Q: The target is endoribonuclease YbeY from the Parcubacteria group, possibly a single domain of it: MRTRSVEVRNTTRTKFPRIPFESIARKILGSHYELSLVICGDARARSLNRKYRKKGYATNVLSFPLTKNDGEIFLNMRAAEREAKKYNVSLRTRLMFLFIHACLHLKGVRHGPKMELLEQKTLKQFI

The starting binder is a nanobody, numbered sequentially along its chain: EVQLVESGGGVVQPGGSLRLSCAASGFPIEYYATAWYRQAAGIERELIASITFEDNTSYVDSVKGRFTISRDNSENTMYLQMNSLRAEDTGLYYCARLNSLTNEPAYWGQGTLVTVSS

Where do they meet?

A: The binder's CDR1 lies against target L117, Q120, K121 and K124. CDR2 meets the target loop from N88 to S90, along with T93, L123 and I127, while CDR3 reaches target Y87, R94, F97, H101, E116 and Q120. These structures are modelled, so every effect on binding is a prediction too, with nothing measured.

Q: What does F53I do to the binder in the first round?

A: It comes out far ahead in the prediction and becomes the running best. In CDR2, isoleucine keeps phenylalanine's contacts with target L123 and I127, and adds packing and a backbone hydrogen bond to target K124. Binder E30 also reaches that lysine, and packing against target Q120 passes from binder Y31 to S100. The smaller side chain may let this hydrophobic patch seat more closely.

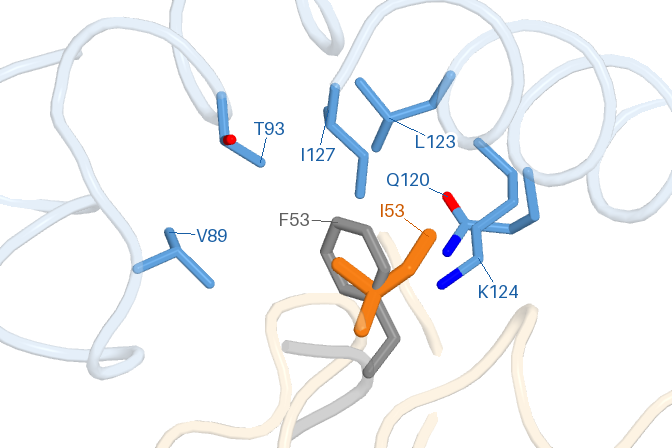
F53I, with the old side chain gray, the new one orange, and target residues including L123, K124 and I127 blue. Only one of the repeated predictions is pictured each time, with dashes for its possible hydrogen bonds; the text follows the consensus of the predictions, so the two can differ.

Q: What about Y32Q, in CDR1?

A: The modelled interaction gets weaker, so tyrosine stays. Y32 rests against target E116 and Q120, whereas glutamine touches only Q120. Binder S100 also loses its hydrogen bonds and packing with target E116. A broad ring probably supports this area better than a flexible amide.

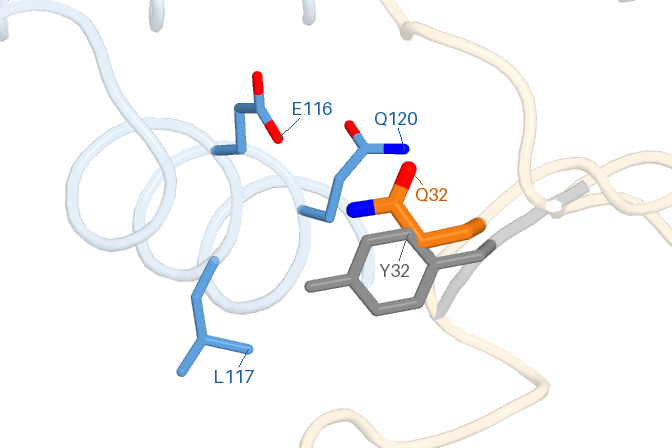
Y32Q beside target E116, L117 and Q120.

Q: And L101I, in CDR3?

A: That falls behind in the prediction and is dropped. Leucine lies against target F97 and H101, with a backbone hydrogen bond to target R94. Isoleucine trades all of this for a backbone bond to target Y87. The two are the same size, so branching nearer the backbone is the likely difficulty.

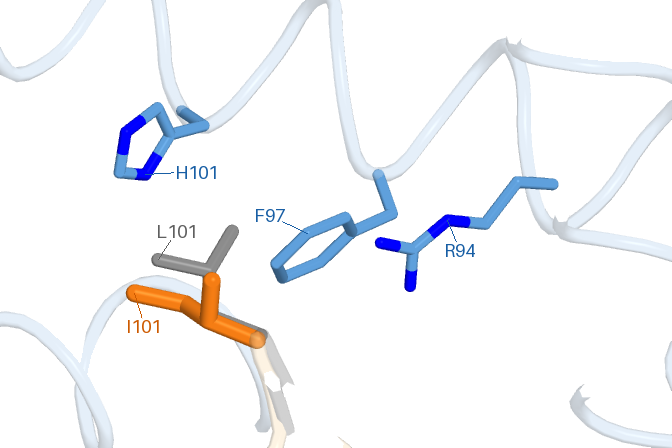
L101I beside target R94, F97 and H101.

Q: How does E54Q fare in CDR2?

A: The modelled interaction gets much weaker, and glutamate remains. Glutamine preserves the hydrogen bonds to target S90 and T93 but loses contact with target V89 and I127. A charged carboxylate may accept those bonds more strongly than a neutral amide can.

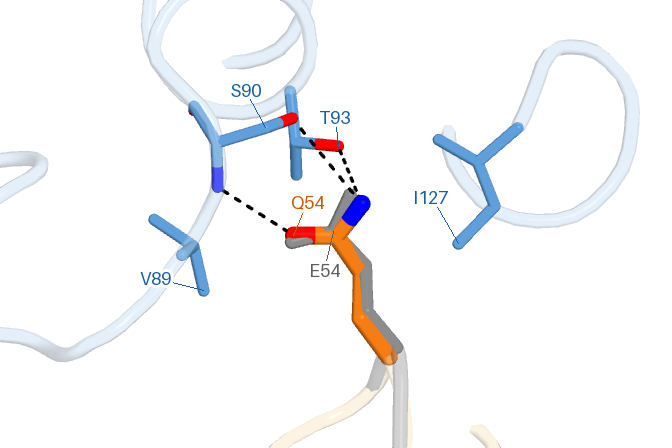
E54Q with target V89, S90, T93 and I127.

Q: What happens with S100P, in CDR3?

A: Proline comes out ahead in the prediction and joins F53I in the running best. It gives up serine's hydrogen bonds to target E116 but keeps the backbone bond to target R94 and still sits against target F97, E116 and Q120. With no new contact to explain the gain, a plausible reason is that its ring holds the loop in a suitable shape.

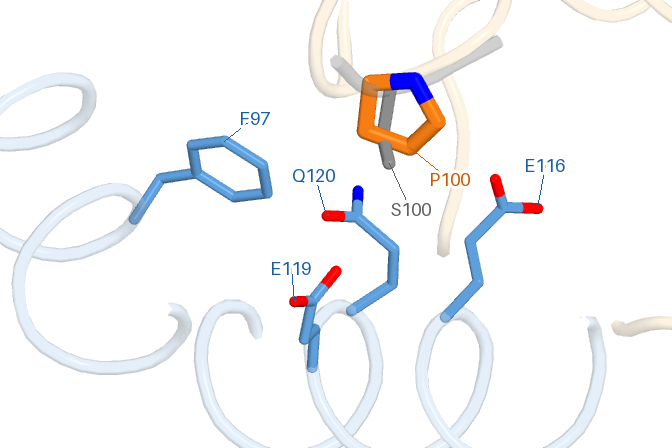
S100P near target F97, E116 and Q120.

Q: Suppose that position changes again, with P100V?

A: The modelled interaction weakens, so proline is kept. Valine touches the same target side chains, but the backbone bonds from binder positions 100 and 101 to target R94 disappear. Binder L101 also replaces T102 in bonding to target Y87, which suggests a shifted loop.

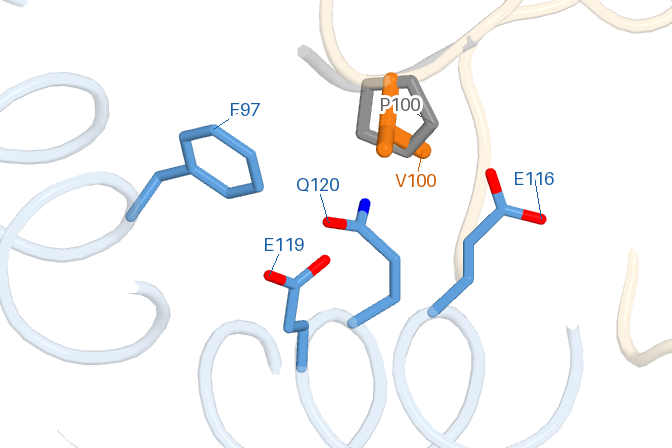
P100V near target F97, E116 and Q120.

Q: Further along CDR3, what does N103V do?

A: It lands behind the running best in the prediction and is set aside. Asparagine and valine both lean on target Y87, so the contacts don't explain the difference.

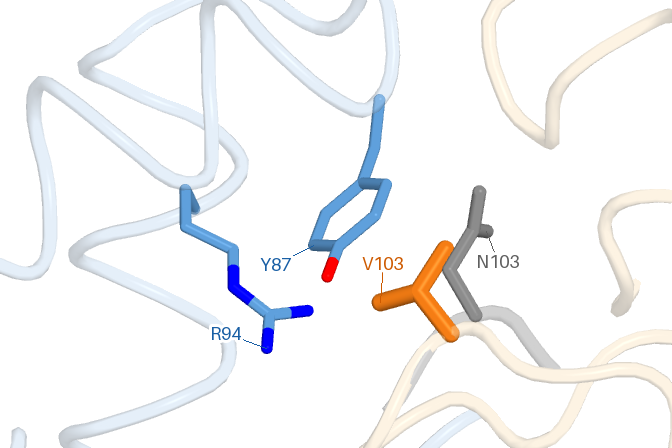
N103V with target Y87 and R94.

Q: How does the round with P100N go?

A: Asparagine makes the modelled interaction weaker, and proline stays. It keeps the backbone bond to target R94 and adds hydrogen bonds to target E119 and the E116 backbone. However, neither it nor binder Y32 now packs against that E116. The added bonds apparently cannot make up for proline's fit or rigidity.

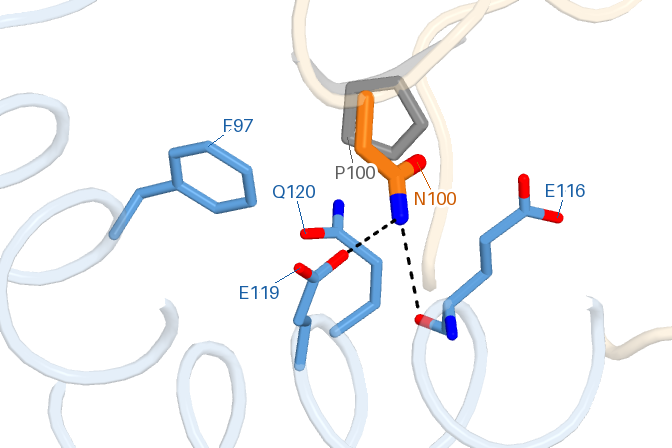
P100N among target F97, E116, E119 and Q120.

Q: And the neighbouring mutation, N99Y?

A: The prediction is essentially unchanged, and N99 is retained. Either residue only grazes target E116, so the larger ring seems to find little to engage.

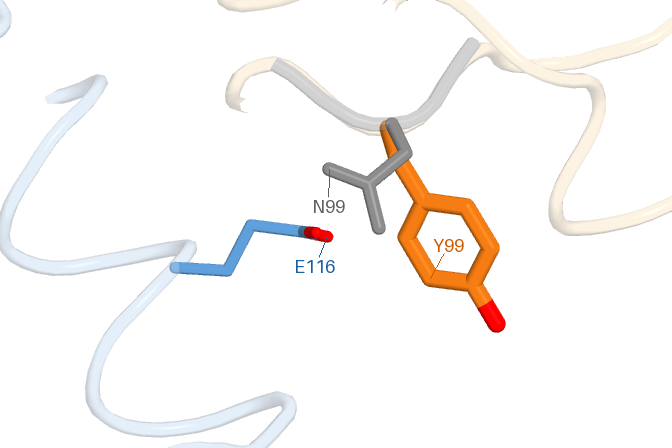
N99Y beside target E116.

Q: Back in CDR2, what about T57S?

A: It comes out about level in the prediction, leaving threonine in place. Threonine makes a backbone hydrogen bond to target N88, while serine only brushes that residue. This bond appears to contribute little.

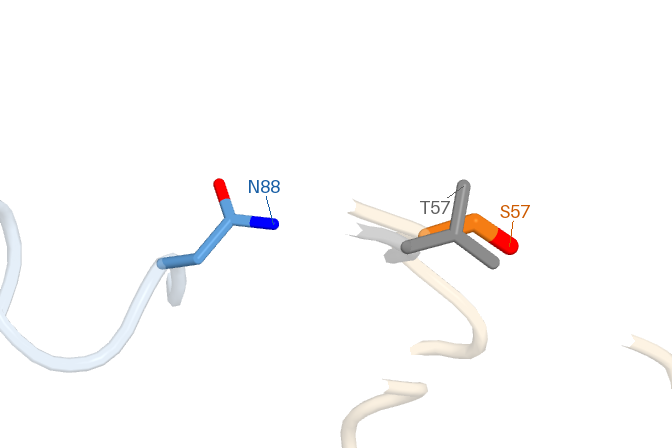
T57S beside target N88.

Q: What does E54T do?

A: It drops far behind in the prediction and is discarded. Threonine touches only target I127, losing the hydrogen bonds to target S90 and T93 and the packing against V89 and T93. New contacts elsewhere, including a salt bridge from binder E30 to target K124, do not compensate. Threonine probably lacks both the reach and the charge this spot favors.

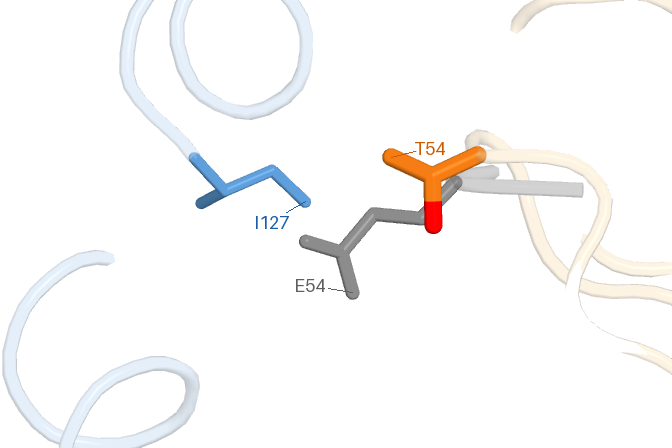
E54T near target I127, with the old binder laid onto the new pose.

Q: What about T57Q?

A: The modelled interaction holds about steady, so the running best stands. Glutamine makes the same backbone bond to target N88 as threonine. Taken with the serine result, this suggests that the side chain matters little here.

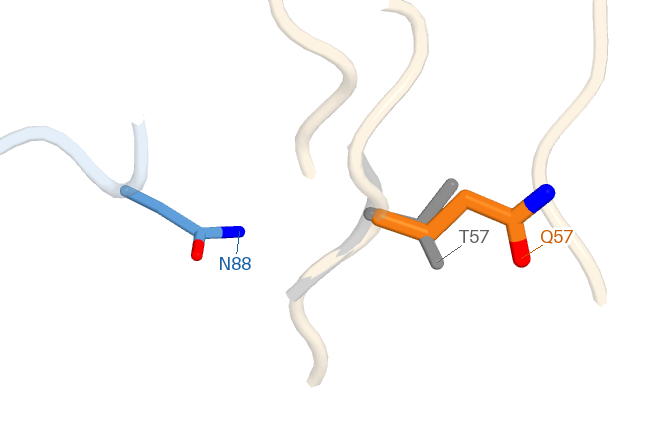
T57Q beside target N88.

Q: How does P100M compare?

A: Methionine comes out far behind in the prediction, so proline remains. The backbone bond to target R94 and the contacts with F97 and Q120 survive, but packing against target E116 goes. Binder Y31 also parts from target L117, and target K124 loses its contact with binder E30 and its bond to I53. The long side chain may nudge the other loops out of place.

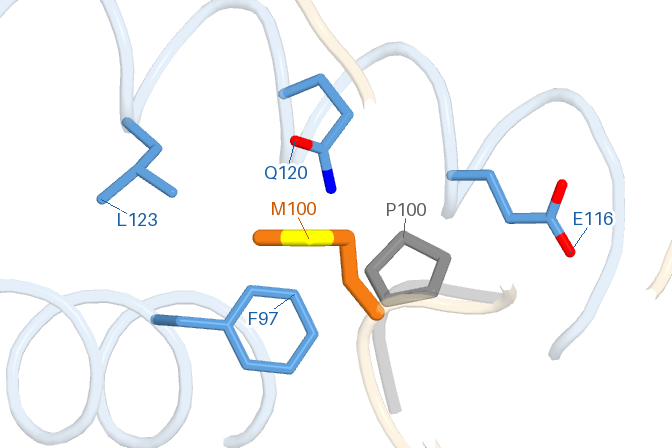
P100M among target F97, E116, Q120 and L123.

Q: What does E54Q do now that the binder carries P100?

A: The modelled interaction again gets much weaker, and E54 stays. This time glutamine touches only target I127, with no hydrogen bonds to target S90 or T93, and binder T52 comes away from target N88 and V89. Since glutamine nearly matches glutamate in length, charge looks like the important property.

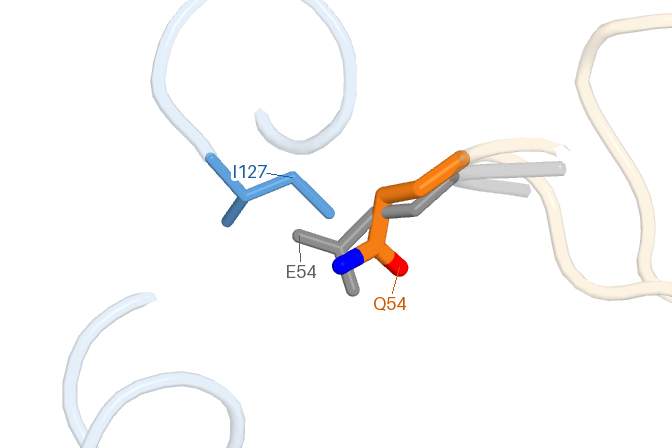
E54Q near target I127, with the old binder superimposed on the new pose.

Q: And Y32F, in CDR1?

A: The modelled interaction gets stronger, and the mutation enters the running best. Phenylalanine keeps tyrosine's contacts with target E116 and Q120 and adds target L117. Removing the hydroxyl plausibly lets the ring settle against that leucine, while preserving the flat surface that glutamine lacks.

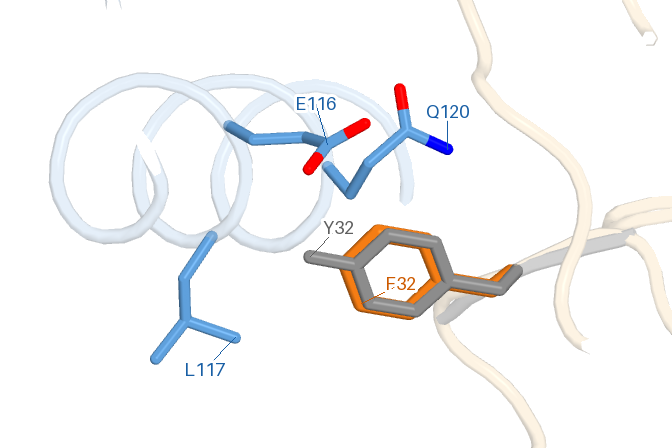
Y32F beside target E116, L117 and Q120.

Q: What comes of N103L?

A: Leucine trails the new running best in the prediction and is not kept. It rests on target Y87 just as asparagine does, so, as with valine, the contacts offer no explanation.

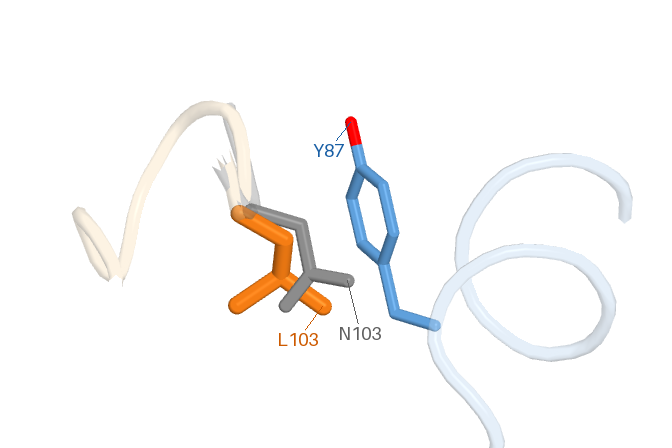
N103L beside target Y87.

Q: And N103Y?

A: The prediction is roughly a tie, and asparagine stays. Tyrosine also lies against target Y87, while target N88 gains a hydrogen bond from binder S58 and loses contact with binder T52. Perhaps this position prefers flat groups with some polarity, which asparagine and tyrosine offer and valine and leucine do not.

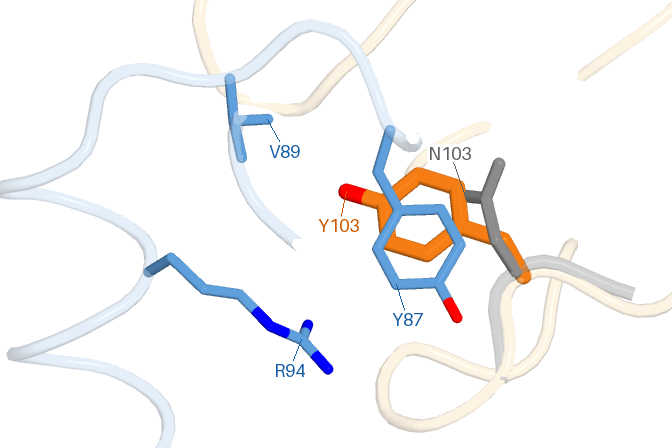
N103Y with target Y87, V89 and R94.

Q: Which design is best overall?

A: The one carrying Y32F, F53I and S100P, which comes out far ahead of the start and has a confidently predicted interface: EVQLVESGGGVVQPGGSLRLSCAASGFPIEYFATAWYRQAAGIERELIASITIEDNTSYVDSVKGRFTISRDNSENTMYLQMNSLRAEDTGLYYCARLNPLTNEPAYWGQGTLVTVSS

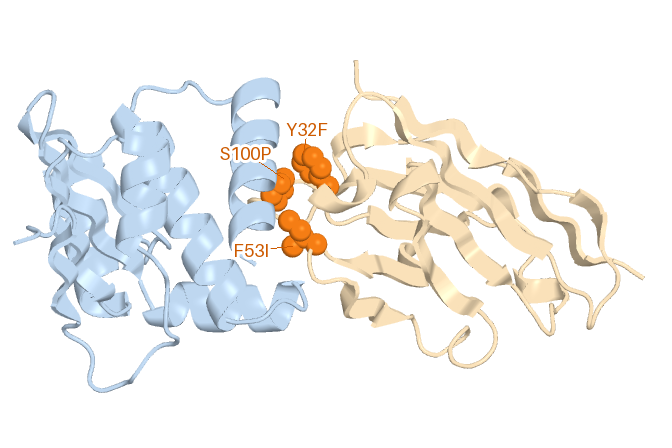
The whole final complex, with the target pale blue, the binder pale orange and the side chains that differ from the start as orange spheres.

Q: So what does this target want from a binder?

A: In CDR2, the predictions favor a compact hydrophobic isoleucine at 53 against target L123, K124 and I127, and a glutamate at 54 to bond with target S90 and T93. In CDR1 they favor an aromatic ring at 32, preferably phenylalanine, against target E116, L117 and Q120. In CDR3 they favor proline at 100 and leucine at 101, whose side chains cover target F97 while their backbones bond to target R94.

Binder positions 57 and 99 tolerate the substitutions tried. The predictions argue most strongly against a neutral replacement for binder E54 or methionine at 100. They also disfavor glutamine at 32, valine or asparagine at 100, isoleucine at 101, and valine or leucine at 103.